Mutations in a nanobody designed against UPF0251 protein SAMN05444280_11519

The target is the bacterial UPF0251 protein SAMN05444280_11519.

Target sequence: MPRPKNSRSIHEPPLFTEFKPVGVAAKSLLQNNLSLDEYEAVRLADLLELSHEEAAGEMEISRSTFSRLVAVARAKITDTLVNGKMLTIGGGNIHFRKNIIRCLDCGYLFKTKINSTLQKCPQCQSNRLQNLAGGFGHGRCCTKI

Starting nanobody, numbered sequentially along the chain: EVQLVESGGGLVQPGGSLTLSCAASGFTFRPKAMAWYRQAPGKKRELVAGIINSGITYYMDSVKGRFTISRDNAKNSVYLQMNSLRAEDTAVYYCATDRGRGLRLGIGSPDYLWGQGTLVTVSS

Co-folded model of the target and the binder:
């Protein structure tokens, strides 16, 4: 099965895509953007402490590509913290393996298969659901026709 | 075969201590987040504590300061040290992980792997 060209594998969407200093308006802050593959790189290397070789395997990229990716991501995150910037997460040529759904009424988070069509929150039965992968156009790359 | 096996449950007096153990086999242990859940009679299963490979831990509020989760990656094991036990800690305790590549604790998942559970009874 061919996948989209140069698409990198990301396990799940981020829960939130904007992080900033509390009490400061976003428009008054300089911004760094962390692409989704950069986000995944630090998740694998720094949160999960995989070796670069193991993490590159998870993302389906070369070890050397992973090492450059995580170095850039670390610099952006550190700059964000040190210099009081806003961090946004988005972009990159990626595909998600799983989805996360947020209930807009109770806040419950639950994992689903990519392309799942859920109608109700399993916790509160609300039909007000947010598809976190859907905001990035994911859902077609894993079901190529 | 992918497996989680809990042990160390038993009967203990209020104020007492127990150590639960969970042995994992059949999967690559080191990158997985590991968790303890519990289920009291008539209640839903709830997250008690979690730990990721880096050693960052999570606890439900009612057990903070009393329970300590730890892991030994060389032995593919996770532990729950339970101190100052109370009657409300009585439950079946389950070791758990997400079978997939995801490592977010406390998020609902159909893909969790569960052990069979070990009973902890706190009674006079």
């Amino acid at each position: 099965m061919p996948r989209p060209k140069n698409s990198r594998s990301i396990h799940e969407p981020p829960l939130f895509t904007e992080f900033k200093p509390v009490g400061v308006a976003a428009k008054s802050l300089l911004q760094n953007n962390l692409s989704l593959d950069e986000y995944e790189a630090v998740r694998l290397a720094d949160l999960l402490e995989l070796s670069h070789e193991e993490a590159a395997g998870e993302m389906e990229i070369s070890r050397s590509t992973f090492s450059r990716l995580v170095a850039v991501a670390r610099a952006k995150i550190t700059d964000t913290l040190v210099n009081g910037k806003m961090l946004t997460i988005g972009g990159g040529n990626i595909h998600f393996r799983k989805n996360i759904i947020r209930c807009l009424d109770c806040g419950y988070l639950f994992k689903t298969k990519i392309n799942s069509t859920l109608q109700k929150c399993p916790q509160c039965q609300s039909n007000r659901l947010q598809n976190l992968a859907g905001g990035f156009g994911h859902g077609r790359c894993c079901t190529k026709i | 075969e992918v497996q989680l096996v809990e042990s160390g449950g038993g009967l203990v007096q209020p104020g007492g201590s127990l150590t639960l153990s969970c042995a994992a086999s059949g999967f690559t242990f080191r990158p997985k987040a590991m968790a303890w859940y519990r289920q009291a009679p008539g209640k839903k299963r709830e997250l008690v504590a979690g730990i990721i490979n880096s050693g960052i831990t999570y606890y439900m509020d009612s057990v903070k300061g009393r329970f300590t989760i730890s892991r030994d990656n060389a032995k593919n094991s996770v532990y729950l040290q339970m101190n100052s036990l109370r009657a409300e800690d009585t439950a079946v305790y389950y070791c758990a992980t997400d079978r997939g590549r995801g490592l977010r604790l406390g998020i609902g998942s159909p893909d969790y792997l569960w052990g069979q559970g070990t009973l902890v009874t706190v009674s006079s």

All structures and binding outcomes here are computed predictions, and none has been measured.

The mutation R101->L, in the binder's CDR3, is predicted to strengthen binding. The arginine forms a salt bridge with target E58 and a backbone hydrogen bond to target H11. Leucine rests against both residues, its backbone bonds to target R43 instead, and binder G102 loses its own bond to H11. The charge pair is evidently dispensable, and a compact nonpolar side chain may fit here better. This variant becomes the incumbent, the best design so far, on which later variants are built and against which they are judged.

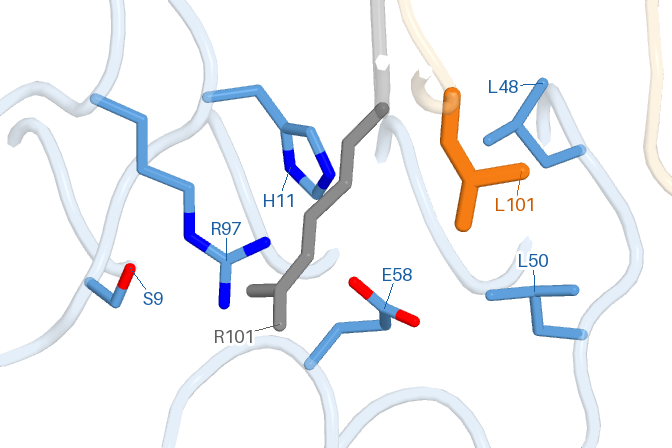
R101->L, with the old side chain in gray, the new one in orange, and target residues including H11, L48 and E58 in blue. Dashes in these pictures mark polar contacts in a single prediction; only those that persist from model to model count as bonds in the text.

With Y112->D in CDR3, predicted binding is weaker. The tyrosine only grazes target K111, and the aspartate makes no lasting contact. Binder G108 also loses its backbone hydrogen bond to target L109. These small changes explain little, though the ring may help support the loop.

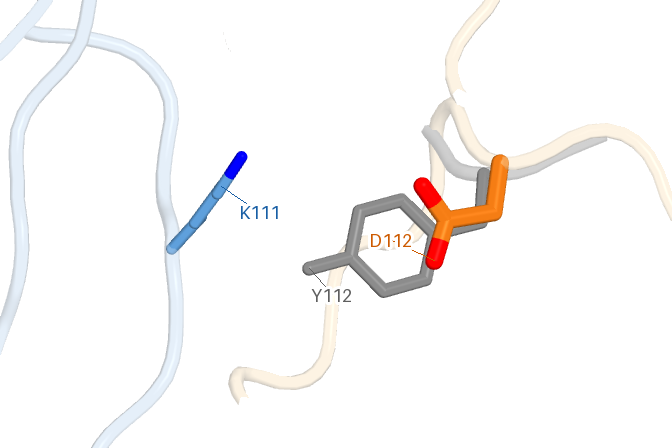
Y112->D beside target K111.

The variant D98->L, also in CDR3, is far less likely to bind, by the model. The aspartate forms a salt bridge with target K111, despite lying near the like charge of target E12. With leucine, the binder cannot be placed reliably on the target. Since leucine is of roughly similar size but nonpolar, the loss of the acidic group is a plausible cause.

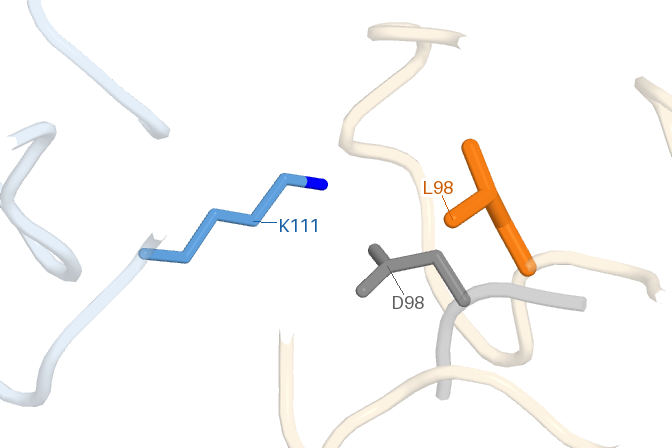
D98->L beside target K111.

G108->L in CDR3 leaves predicted binding about the same. The glycine makes backbone-to-backbone hydrogen bonds with L109 and K111 in a target strand. Leucine gives these up and only brushes target residues Y108 to K111, while binder I107 loses contact with target F110. The contacts do not explain why this costs so little. The incumbent stays.

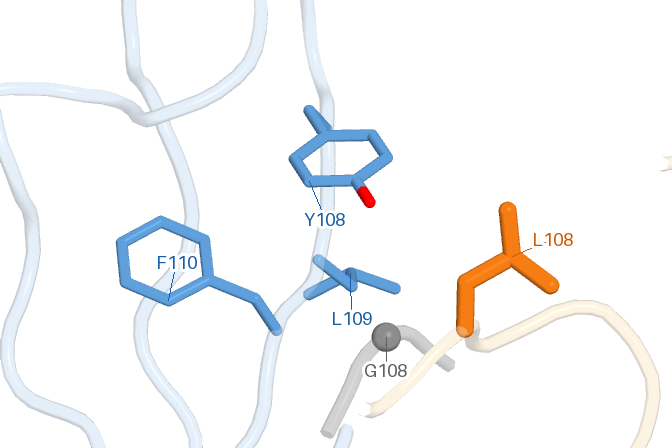
G108->L with target Y108, L109 and F110.

For I107->E + G108->P, the predicted effect is strongly negative. Binder I107 normally lies against a hydrophobic patch formed by target L15, L109 and F110, and the variant has no dependable bound structure. Glutamate would bring a charge to that patch, and proline lacks the backbone NH that glycine can offer the target strand. Either mutation, or both, could be responsible.

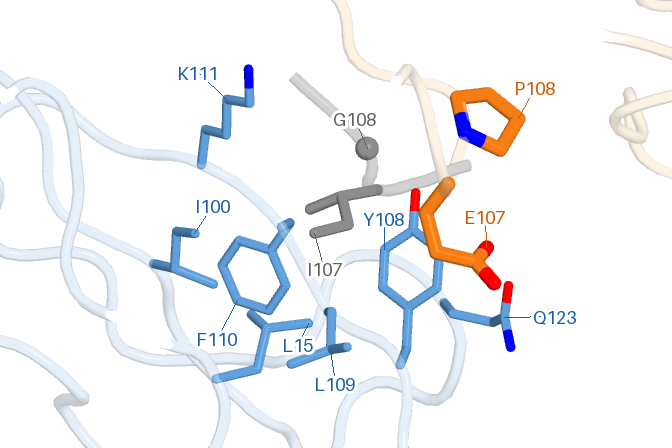
I107->E + G108->P laid onto the incumbent's pose, with target residues including L15, L109, F110 and K111.

D98->W + D111->T is predicted to weaken binding greatly. These CDR3 aspartates pair with target K111 and K98, respectively, and neither replacement can form a salt bridge. No convincing complex emerges. The result agrees with a need for an acid at binder position 98, although tryptophan's bulk and the second mutation may contribute.

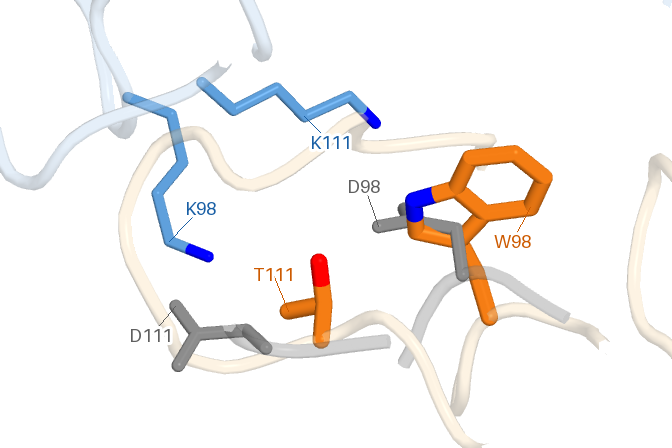
D98->W + D111->T laid onto the incumbent's pose, with target K98 and K111.

Predicted binding is much weaker for L103->I + D111->I. In the incumbent, L103 of CDR3 has no persistent target contact, while D111 pairs with target K98. The variant's placement is too uncertain to give new contacts. Removing the charge may matter, or the beta-branched isoleucines may distort the loop, and this pair cannot separate those explanations.

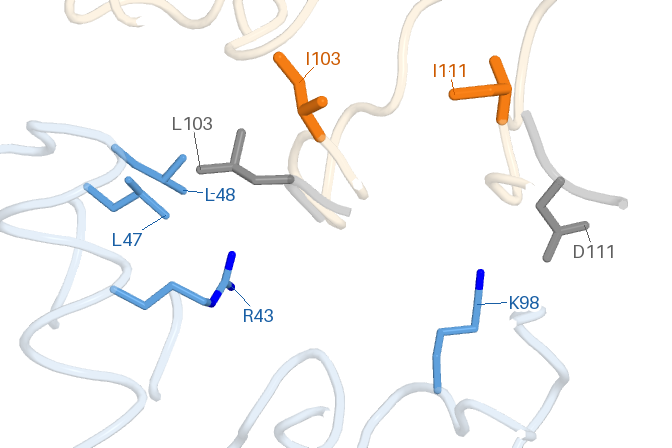
L103->I + D111->I laid onto the incumbent's pose, with target R43, L47, L48 and K98.

In CDR1, P31->T makes the nanobody less likely to bind, by the model. Threonine sits against target L50 as proline does, and binder N53 even gains contact with target L48. The contacts therefore do not account for the loss. One possibility is that proline's rigid ring holds CDR1 in a useful shape.

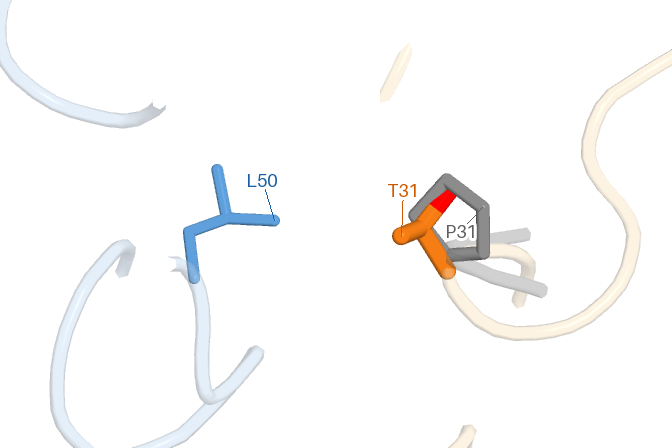
P31->T beside target L50.

The predicted effect of R30->Y + L101->Y is negative. In CDR1, R30 forms a salt bridge with target E54, whereas Y30 finds no stable partner. Binder Y101 keeps the backbone bond to target R43 and the contact with E58, but exchanges target H11 for L48 and L50. Binder R104 also slips off target L15. The added hydrophobic contact apparently does not repay these losses, though neither mutation is tested alone.

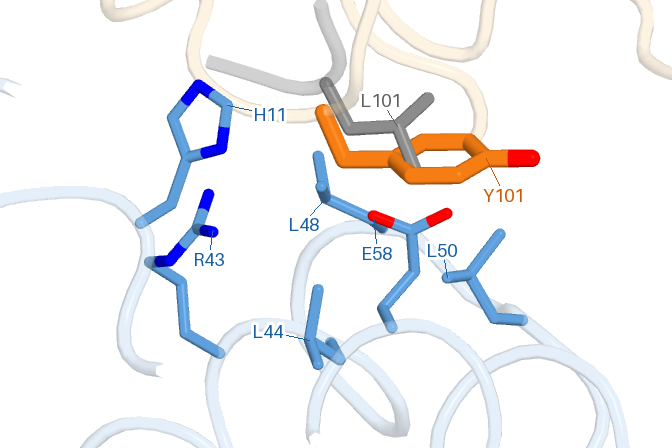
The L101->Y mutation, with target residues including H11, R43, L48, L50 and E58.

R30->Y + P31->F is predicted to weaken binding sharply. It replaces both the arginine that pairs with target E54 and the proline that rests on target L50, and the model settles on no reliable complex. Together with the previous two variants, this suggests that CDR1 is better served by its charge and compact ring than by large aromatic side chains.

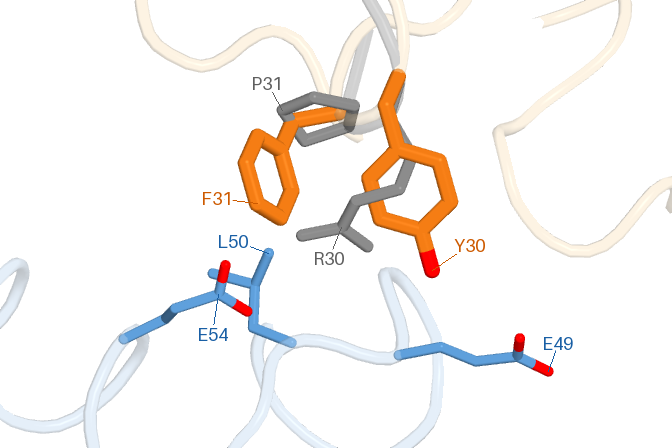
R30->Y + P31->F laid onto the incumbent's pose, with target E49, L50 and E54.

With D98->E + L101->F, predicted binding is weaker. Glutamate preserves the salt bridge to target K111 and adds packing against it, still close to target E12. Phenylalanine behaves like the earlier tyrosine, leaving target H11 for L48 and L50, and binder N53 gains a hydrogen bond to target E49. Both variants with an aromatic residue at binder position 101 fall behind, which casts suspicion on the ring without isolating it. More contact need not mean a better fit.

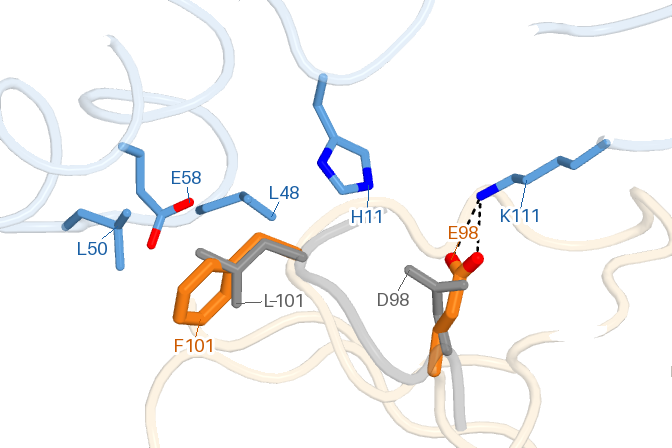
D98->E + L101->F with target H11, L48, L50, E58 and K111.

The predicted effect of I107->M + G108->N is roughly neutral. Methionine covers the same target patch as isoleucine and also reaches target I100 and K111. Asparagine leans on target Y108 and keeps the backbone bond to target K111, though not the one to L109. The patch seems to accept another hydrophobic shape, but the incumbent is retained.

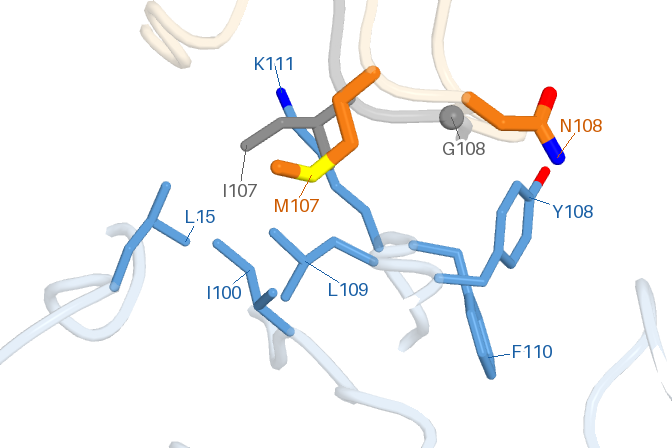
I107->M + G108->N with target L15, I100 and Y108 to K111.

I107->D is predicted to weaken binding. Aspartate leaves the target's L15, L109 and F110 patch and lies against target Y108, making a backbone hydrogen bond to it. Binder R104 loses its hydrogen bonds to target P13 and Y39, and binder G108 loses its bond to target L109. This single mutation supports the inference that a hydrophobic residue at position 107 helps seat the surrounding loop.

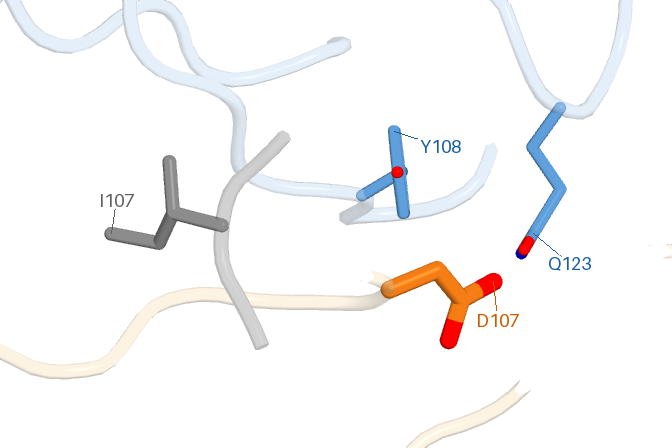
I107->D with target Y108 and Q123, the old binder laid onto the new pose.

The variant G108->F is about as likely to bind as the incumbent, by the model. Phenylalanine keeps both backbone bonds to the target strand and lays its ring against target Y108. Elsewhere, binder R104 trades packing against target L15 for a bond to the backbone of target E12, and binder D111 loses its salt bridge with target K98. Gains and losses may cancel, and the incumbent is unchanged.

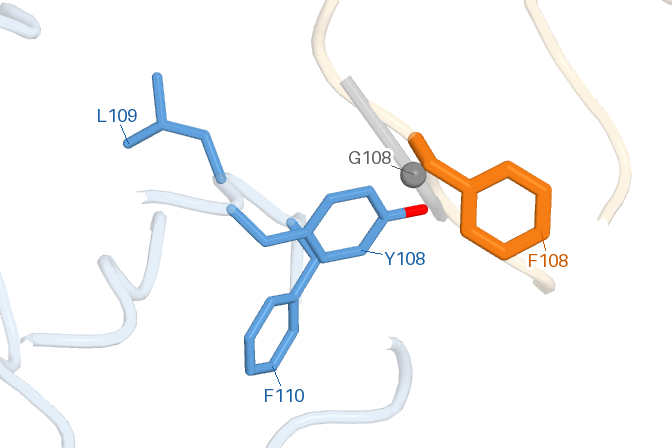
G108->F with target Y108, L109 and F110.

For D98->E + L103->T, predicted binding is stronger. The longer acid reaches both target K98 and K111, and threonine settles against target L47 and L48, where the leucine had no lasting contact. Binder S54 gains a hydrogen bond to the backbone of target L47, the backbone of binder R99 bonds to target K98, and binder L101 meets target L48. The bond from binder G108 to target L109 is lost. The loop may now sit better between the target's helix and strands, but neither mutation can take sole credit. Both are carried forward in the new incumbent.

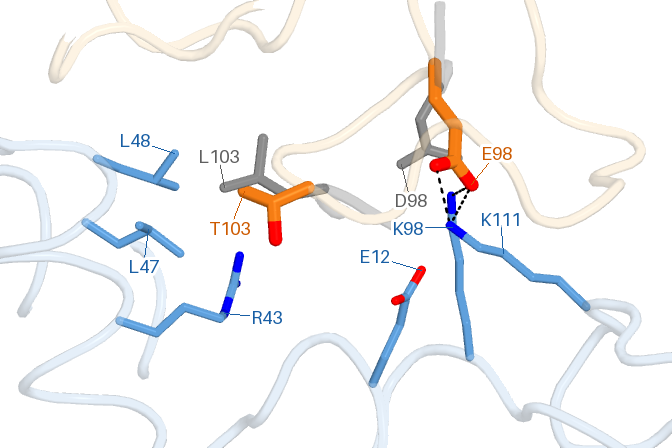
D98->E + L103->T with target E12, R43, L47, L48, K98 and K111.

R99->E + G108->F has a positive predicted effect. Both CDR3 positions keep their backbone hydrogen bonds, 99 to target K98 and 108 to target K111. Binder E98 gains a hydrogen bond to target H11, while contacts lapse between binder R30 and target E49, binder L101 and target L48, and binder D111 and target K98. These changes do not clearly explain the gain. Replacing a positive charge with a negative one near target K98 may help, particularly as G108->F alone was neutral, although that was in a different background. The variant becomes the incumbent.

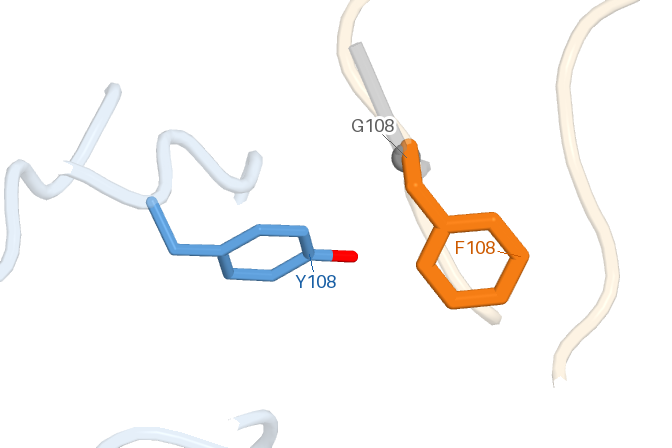
The G108->F mutation beside target Y108.

With N53->P + E98->R, the nanobody is much less likely to bind, by the model. In CDR2, proline touches target L48 but loses asparagine's hydrogen bond to its backbone. Arginine pairs with target E12 and abandons target H11 and K111. Binder R30 and S54 gain contacts, but CDR3 loses several: E99 with target K98, T103 with target L47, and I107 with target F110. Pairing with E12 seems a poor substitute for pairing with K111, though the proline may share the blame.

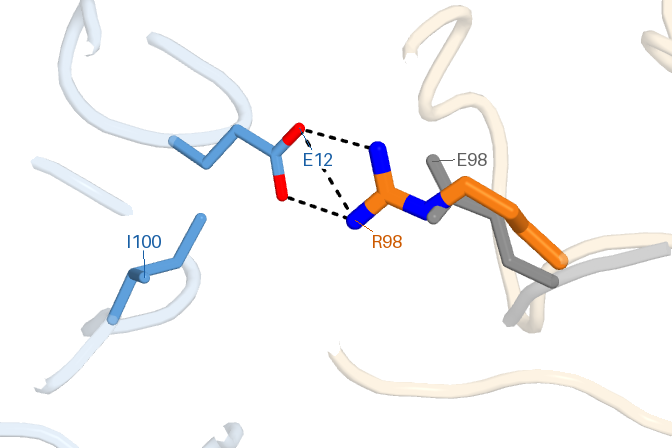
The E98->R mutation with target E12 and I100, the old binder laid onto the new pose.

Predicted binding is essentially unchanged by T103->N + S109->G. Asparagine stays against target L47 and exchanges contact with target L48 for a hydrogen bond to target R43. Glycine gives up most of serine's contact with target K111. Meanwhile binder E98 comes to rest against target K98, and binder D111 pairs with target K113. These trades appear to balance, and neither mutation is kept.

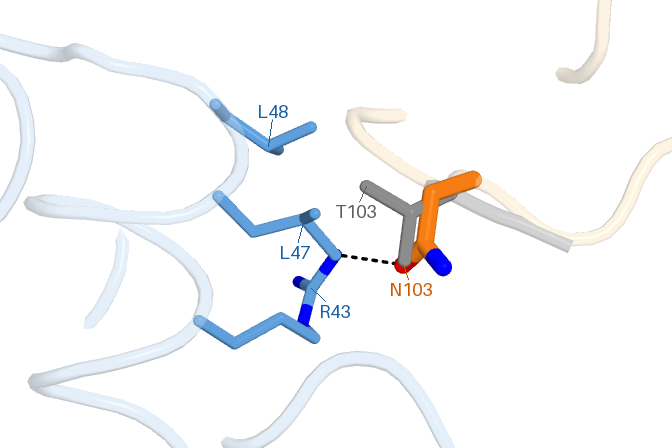
The T103->N mutation with target R43, L47 and L48.

The best design of the series carries D98->E + R99->E + R101->L + L103->T + G108->F, all in CDR3. Its predicted binding is far stronger than that of the start, and its interface is modelled with confidence.

Final sequence: EVQLVESGGGLVQPGGSLTLSCAASGFTFRPKAMAWYRQAPGKKRELVAGIINSGITYYMDSVKGRFTISRDNAKNSVYLQMNSLRAEDTAVYYCATEEGLGTRLGIFSPDYLWGQGTLVTVSS

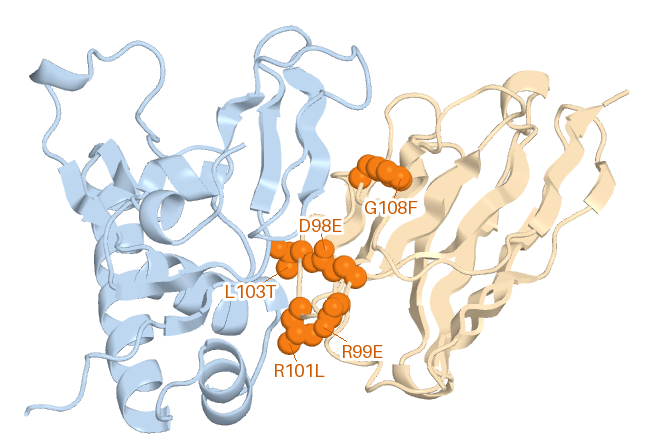
The whole final complex, with the target in pale blue, the binder in pale orange and the side chains that differ from the start as orange spheres.

Against this target, the predictions favor a CDR3 that combines acidic and hydrophobic side chains. Binder position 98 wants an acid facing target K111, even with target E12 nearby, and a second acid at 99 may help. Position 107 wants a hydrophobic residue, isoleucine or possibly methionine, for target L15, L109 and F110. At binder position 101, leucine is preferred to arginine and apparently to aromatic rings. Threonine at 103 suits target L47 and L48, and asparagine seems tolerated. Binder position 108 usually holds the target strand through its backbone and accepts glycine, leucine, asparagine or phenylalanine. Binder R104 engages target E12, P13 and L15, but it is never mutated, so its importance is untested.

Around this core, the predictions favor keeping binder R30 opposite target E54, P31 in CDR1, N53 bonded to the backbone of target L48, and Y112 beside target K111. They disfavor a nonpolar residue at binder position 98 and an acid at 107 or 112. On the less certain evidence of paired mutations, they also disfavor arginine at 98, proline at 53 or 108, aromatic residues at 30 and 31, and replacing D111, even though the best design does without its salt bridge.